Client: What is the target, and where does the binder sit on it?

Consultant: It is a DUF1292 domain-containing protein from Eubacteriales. The site consists mostly of strands, mixing hydrophobic side chains with acidic ones. All structures and binding effects here are computed, not measured.

Client: The target sequence is: MPEKTMKFTDDEGNKVEYAILEQKLINNTEYVAMAPVNNKNDVEIFKIKFDKDWNETLIQVESEVELNMVRQVSNVKF

The starting minibinder, 72 residues long, is: SEEERRRARRIAVILAAVFAALIRRRPNPVGYSSPLEADGITYVLTAEENGVRVVATYPDGRVEDYFFELPQ

Predicted complex (target, then binder):
Amino acid sequence: MPEKTMKFTDDEGNKVEYAILEQKLINNTEYVAMAPVNNKNDVEIFKIKFDKDWNETLIQVESEVELNMVRQVSNVKF
Amino acid sequence: SEEERRRARRIAVILAAVFAALIRRRPNPVGYSSPLEADGITYVLTAEENGVRVVATYPDGRVEDYFFELPQ
């Protein structure tokens, strides 16, 4: 199956294409790994959490501790 | 159905997350908007002050408007 990709247009009119590399539920928090298709080493991890009002909050995962936790169960190298 | 609505929202939040990654590389992203088409659905993603808005237009004409918070 081909990898799911999304094509966006930046403010300069350039096409920017990102791949969703993995979507994984870990301890009731959904994590999404993504990277530009032209640089699969530039992996970014976001998590999706609900705030106190039940709205989804999108948070880039930046702490090394949390990144290592995701890395241990992920099929994506980053 | 409720299941279909939940699935649609999950697709929207994933698109918003990818868009968030793109716009966080920009110095002033508010107002930035990008169209995207997938599986016959037309999405318009817009950067707003406190998050990402996703407007999905379905082939049957139904429109869904989602907002996902992106803490600054």

Each round changes the best binder so far, the baseline. What does L36→R do in strand 1?

Consultant: The variant is predicted to bind more weakly, so the start remains the baseline. Leucine rests against the target's M6, K7 and F8, while the arginine variant has no reliable placement. A positive charge probably fits poorly beside a lysine and hydrophobic side chains.

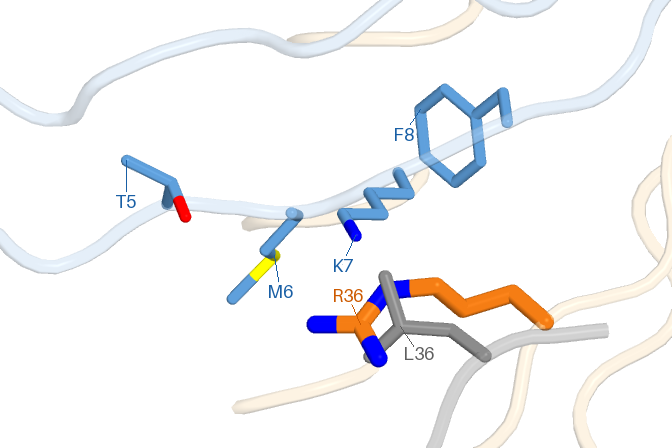
Binder change L36→R, with the old side chain gray, the new one orange, and target residues T5, M6, K7 and F8 blue. Each close-up shows one of several predicted models, with close polar atoms joined by dashes; some don't hold up in repeat predictions, and the text doesn't count them.

Client: What about E69→K in strand 4?

Consultant: This is predicted to bind more tightly and becomes the baseline. Glutamate puts a negative charge near the target's D51. Lysine forms a salt bridge there instead, touches target N55 and T57, and keeps the backbone hydrogen bonds to E56 and L58. Turning repulsion into attraction is the likely benefit.

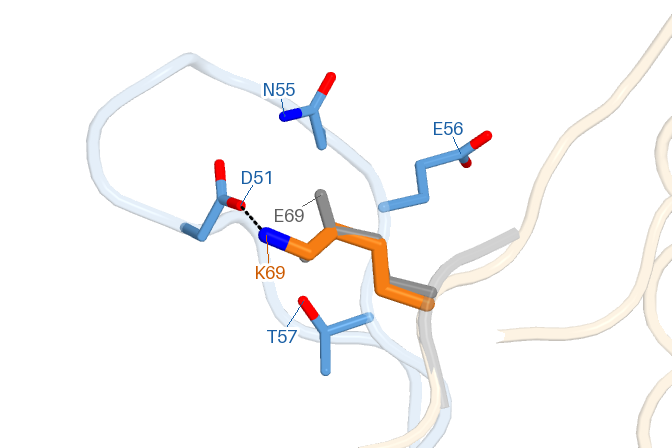
E69→K beside target D51, N55, E56 and T57.

Client: And I41→L in strand 2, with P71→E in the end loop?

Consultant: Predicted binding is far weaker, and neither is kept. Binder I41 has no stable target contact, whereas P71 lies against target T57 and I59. Losing the proline ring may matter, but the changes come together and the new arrangement is uncertain.

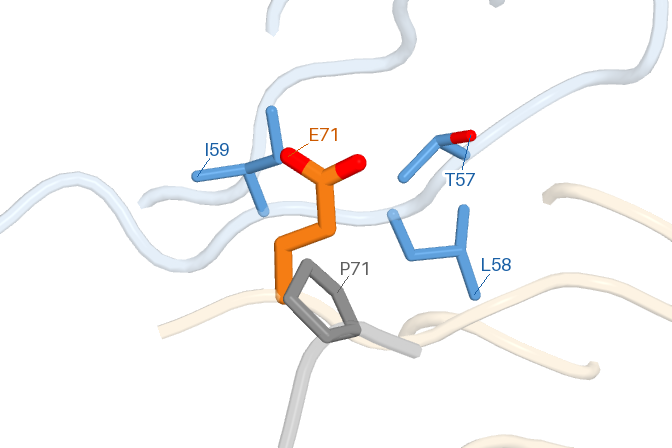
P71→E beside target T57, L58 and I59.

Client: How do R9→V in helix 1 and L45→Y in strand 2 fare?

Consultant: The pair is predicted to bind far more weakly and is dropped. Binder R9 forms salt bridges with target E30 and E56, and binder L45 grazes target F8. No dependable complex emerges afterward. Valine cannot make those bridges and tyrosine may be too bulky, so either could be responsible.

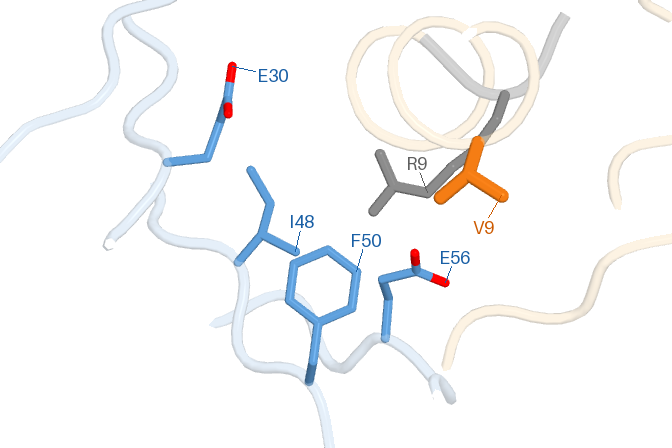
R9→V beside target E30, I48, F50 and E56.

Client: What happens with V18→M in helix 1 and L70→I in the end loop?

Consultant: Much weaker binding is predicted, so the baseline stands. Binder V18 nestles among target F8, Y18 and M34, while binder L70 meets target L58. The variant cannot be placed with confidence. Both replacements are hydrophobic, which suggests that shape matters at one position or both.

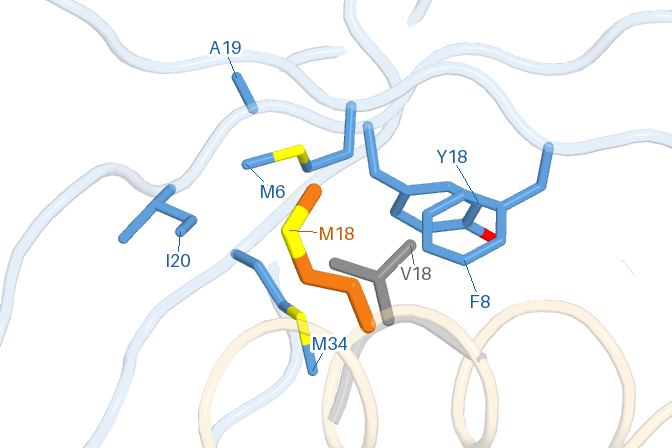
V18→M among target M6, F8, Y18, I20 and M34.

Client: What about S34→M in strand 1?

Consultant: It is predicted to bind more tightly and is carried forward. Serine hydrogen-bonds to the backbone of target T9, while methionine leans on target F8. Covering that aromatic ring with a flexible, nonpolar side chain seems worth more than the hydrogen bond, even though binder F19 loses its own contact with the ring.

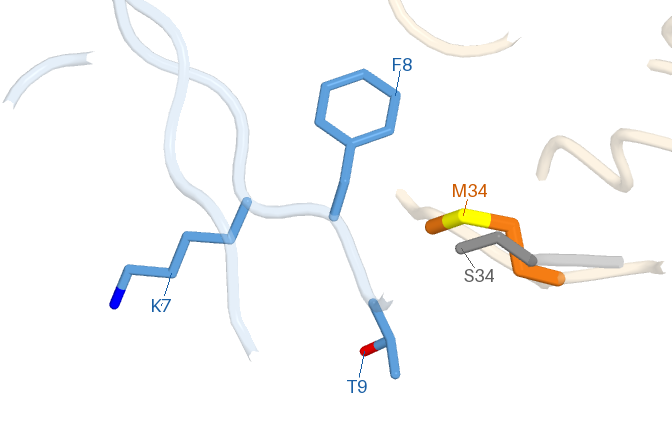
S34→M beside target K7, F8 and T9.

Client: And L15→A with L22→I, both in helix 1?

Consultant: Predicted binding is about the same, so the baseline stays. Alanine keeps the contact with target M6 but loses F8, and isoleucine keeps target F8 and V16 but loses Y18. Binder L36 picks up target M6, perhaps offsetting these and other losses.

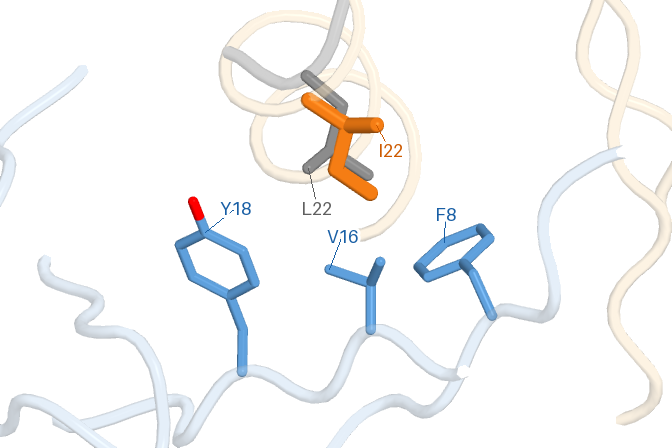
L22→I beside target F8, V16 and Y18.

Client: What does V13→L do in helix 1?

Consultant: The design is predicted to bind far more weakly, so valine stays. It sits against target I48, and with leucine there is no convincing bound arrangement. The space probably suits a short side chain and cannot take a longer one.

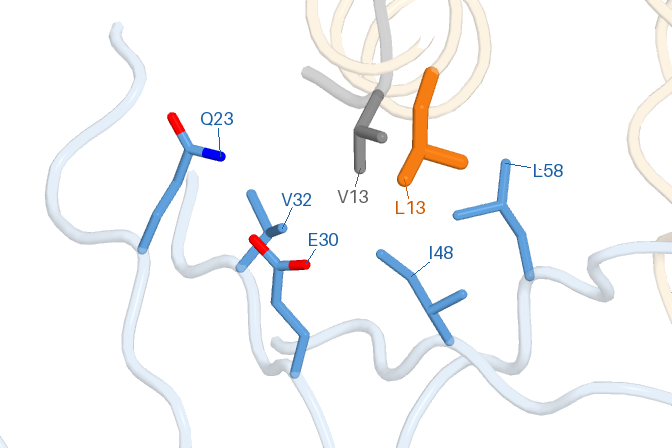
V13→L among target Q23, E30, V32, I48 and L58.

Client: How about A21→G in helix 1 with R26→K in the following loop?

Consultant: Together they give far weaker predicted binding and are discarded. Binder A21 touches target F46, and binder R26 forms a salt bridge with target D11. The variant's contacts are uncertain. Glycine removes a methyl group and can loosen a helix, while lysine keeps the charge but alters its reach. This round cannot separate those effects.

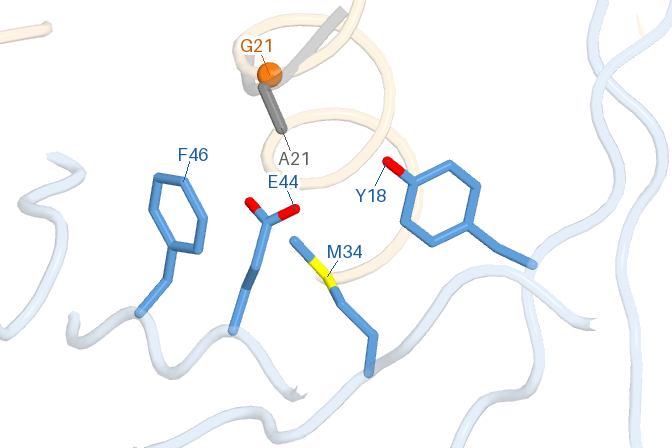
A21→G, with the variant laid onto the earlier design's pose, near target Y18, M34, E44 and F46.

Client: And I11→L, also in helix 1?

Consultant: It is predicted to bind far more weakly and is not kept. Isoleucine only brushes target M6, and leucine contacts it more fully, while binder Y32 loses a hydrogen bond to the backbone of target D11. These small shifts do not explain so large a drop.

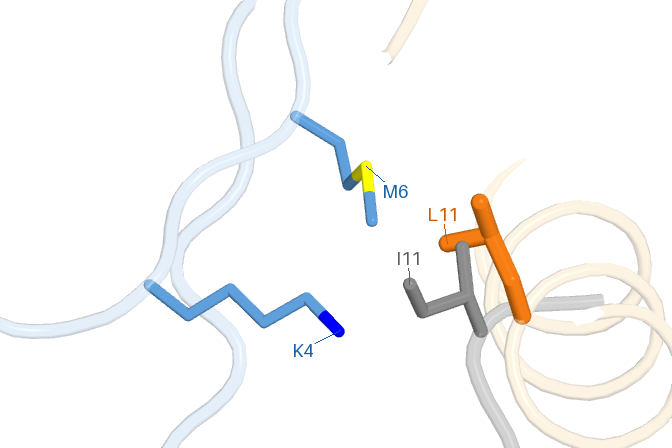
I11→L beside target K4 and M6.

Client: What if L22→I is paired with P35→T in strand 1?

Consultant: That combination is predicted to bind more tightly, and both changes enter the baseline. Isoleucine meets target F8, V16 and Y18, as leucine does. Proline has no steady contact, but threonine makes a backbone hydrogen bond with the backbone of target T9. Unlike proline, it has an amide hydrogen for strand pairing. That is a plausible cause, though P35→T is never tried alone.

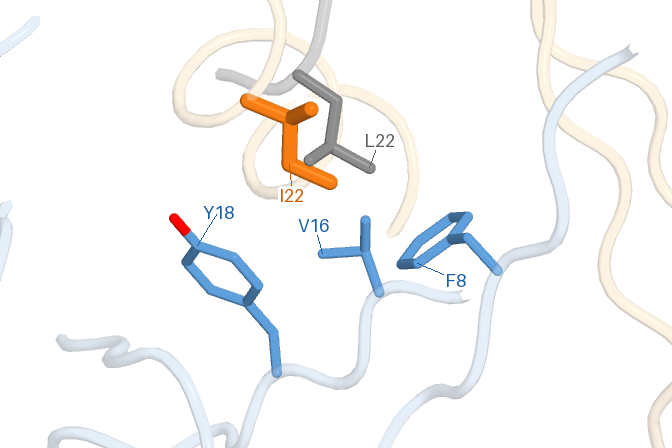
L22→I with target F8, V16 and Y18.

Client: What comes of L36→I and L45→V, in strands 1 and 2?

Consultant: Weaker binding is predicted, and the baseline holds. Isoleucine retains the contacts with target M6, K7 and F8, but the shorter valine loses position 45's contact with target F8. Lost reach may contribute, as may the altered branching at position 36.

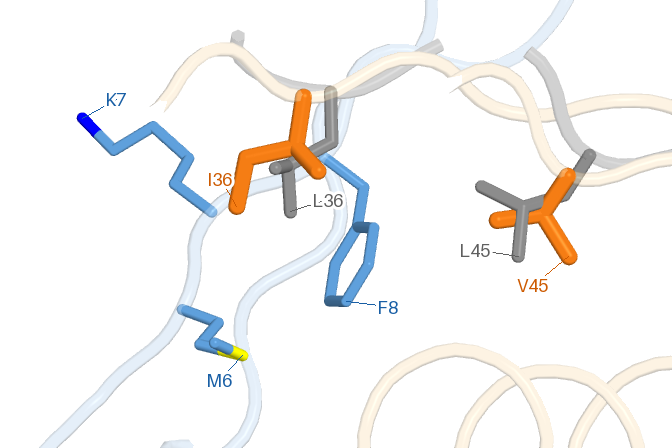
L36→I and L45→V beside target M6, K7 and F8.

Client: And K69→R in strand 4?

Consultant: Predicted binding is essentially unchanged, so lysine stays. Arginine preserves the salt bridge to target D51 and the backbone bonds to E56 and L58. The positive charge appears to matter more than which residue carries it.

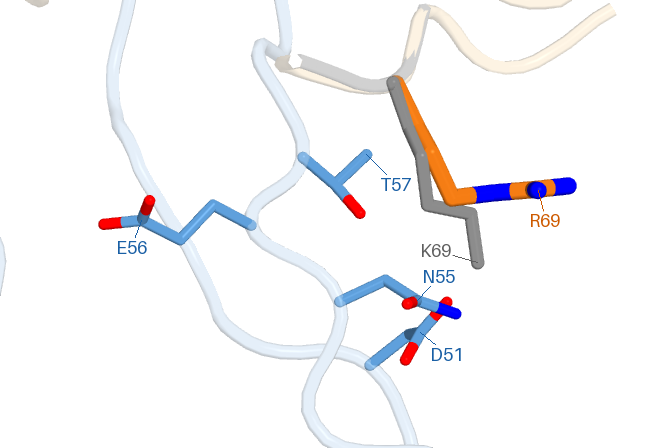
K69→R beside target D51, N55, E56 and T57.

Client: How about L15→A in helix 1 with L45→M in strand 2?

Consultant: This variant is predicted to bind more tightly, so both are kept. Alanine gives up target M6 and only skims F8, while methionine maintains position 45's contact with F8. Elsewhere, binder A17 gains target F46 and binder K69 gains target N55, though other contacts disappear. The helix may settle differently, but the contacts offer no clear explanation, and neither change can take sole credit.

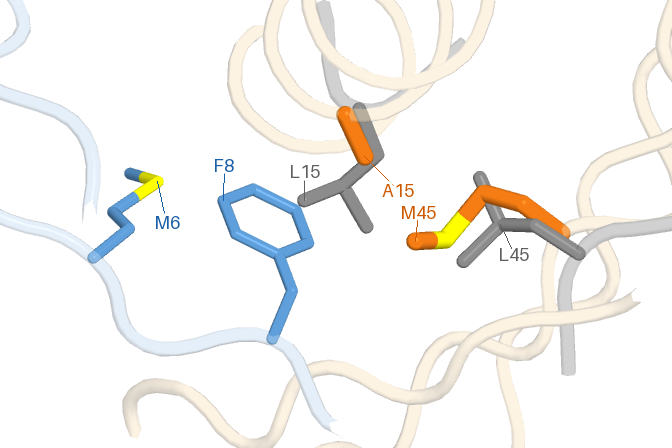
L15→A and L45→M beside target M6 and F8.

Client: What does R24→T do in helix 1?

Consultant: Far weaker binding is predicted, so arginine remains. It forms a salt bridge with target E44 and a hydrogen bond with Q60. With threonine, the binder sits differently and this residue merely grazes target M6. The long, charged side chain probably helps set the binder's orientation.

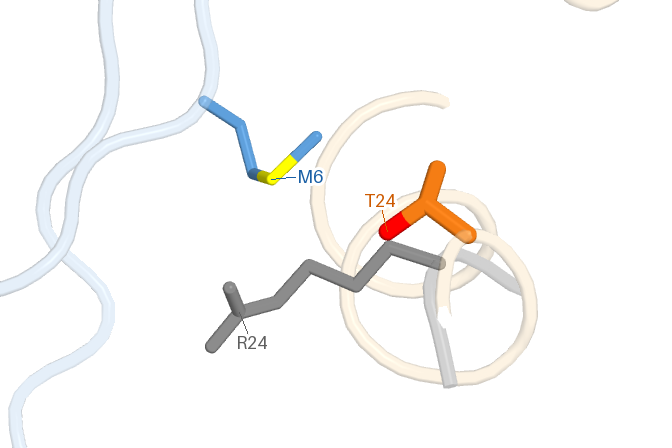
R24→T near target M6, with the old binder laid onto the new pose.

Client: And V18→N in the same helix?

Consultant: The binder is predicted to bind much more weakly, and the change is dropped. Valine fits against target F8, Y18 and M34, whereas asparagine yields no trustworthy placement. Burying a polar amide in that hydrophobic patch is probably costly.

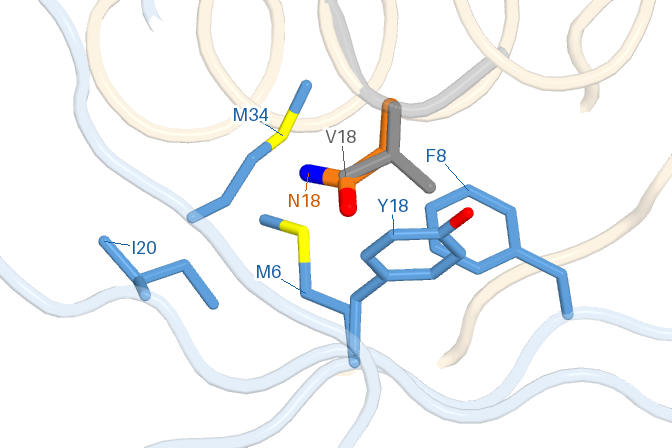
V18→N among target M6, F8, Y18, I20 and M34.

Client: What about Y32→R with L36→F in strand 1?

Consultant: The pair is predicted to bind about as tightly as the baseline, which stays. Arginine trades tyrosine's hydrogen bond and packing with target D10 for salt bridges to D11 and E12. Phenylalanine covers target M6 and F8, as leucine does. The old and new interactions seem comparable overall.

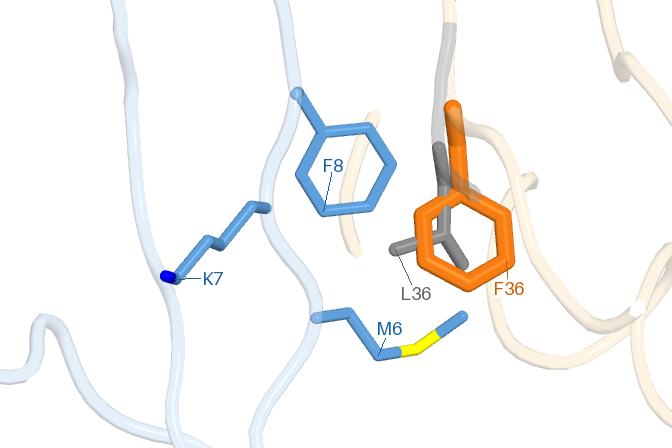
L36→F beside target M6, K7 and F8.

Client: Which design comes out best overall?

Consultant: The one carrying L15→A, L22→I, S34→M, P35→T, L45→M and E69→K, which is predicted to bind far more tightly than the start.

Its sequence is: SEEERRRARRIAVIAAAVFAAIIRRRPNPVGYSMTLEADGITYVMTAEENGVRVVATYPDGRVEDYFFKLPQ

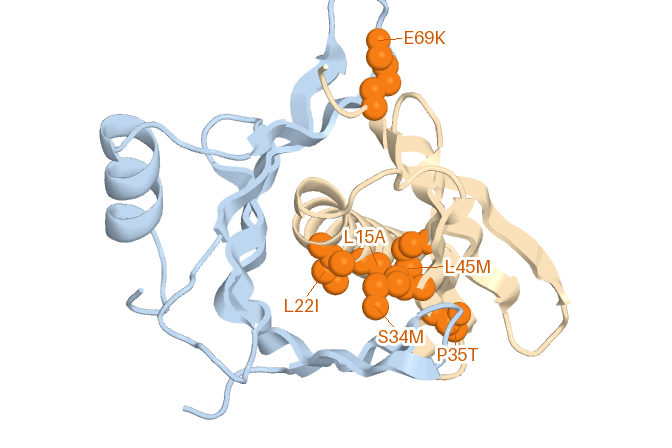
The whole final complex, with the target pale blue, the binder pale orange, and side chains that differ from the start as orange spheres.

Client: So what does this target want from a binder?

Consultant: The predictions favor a closely fitted hydrophobic center. On the binder's helix, that means compact V13 against target I48, V18 against target F8, Y18 and M34, and alanines facing target F46. On its strands, they favor nonpolar side chains long enough to reach target F8, such as methionine at 34 and 45 and leucine at 36.

Around that center, they favor backbone pairing from binder position 35 to target T9, and from position 69 to target E56 and L58. Positive residues suit the target's acids: lysine or arginine at 69 for D51, arginine at 24 for E44, and possibly arginine at 9 for E30 and E56.

In the binder, the predictions argue against a negative charge at 69, arginine at 36, a polar residue at 18 and a short replacement at 24. Even conservative changes need care, since leucine at either 11 or 13 is predicted to weaken binding greatly.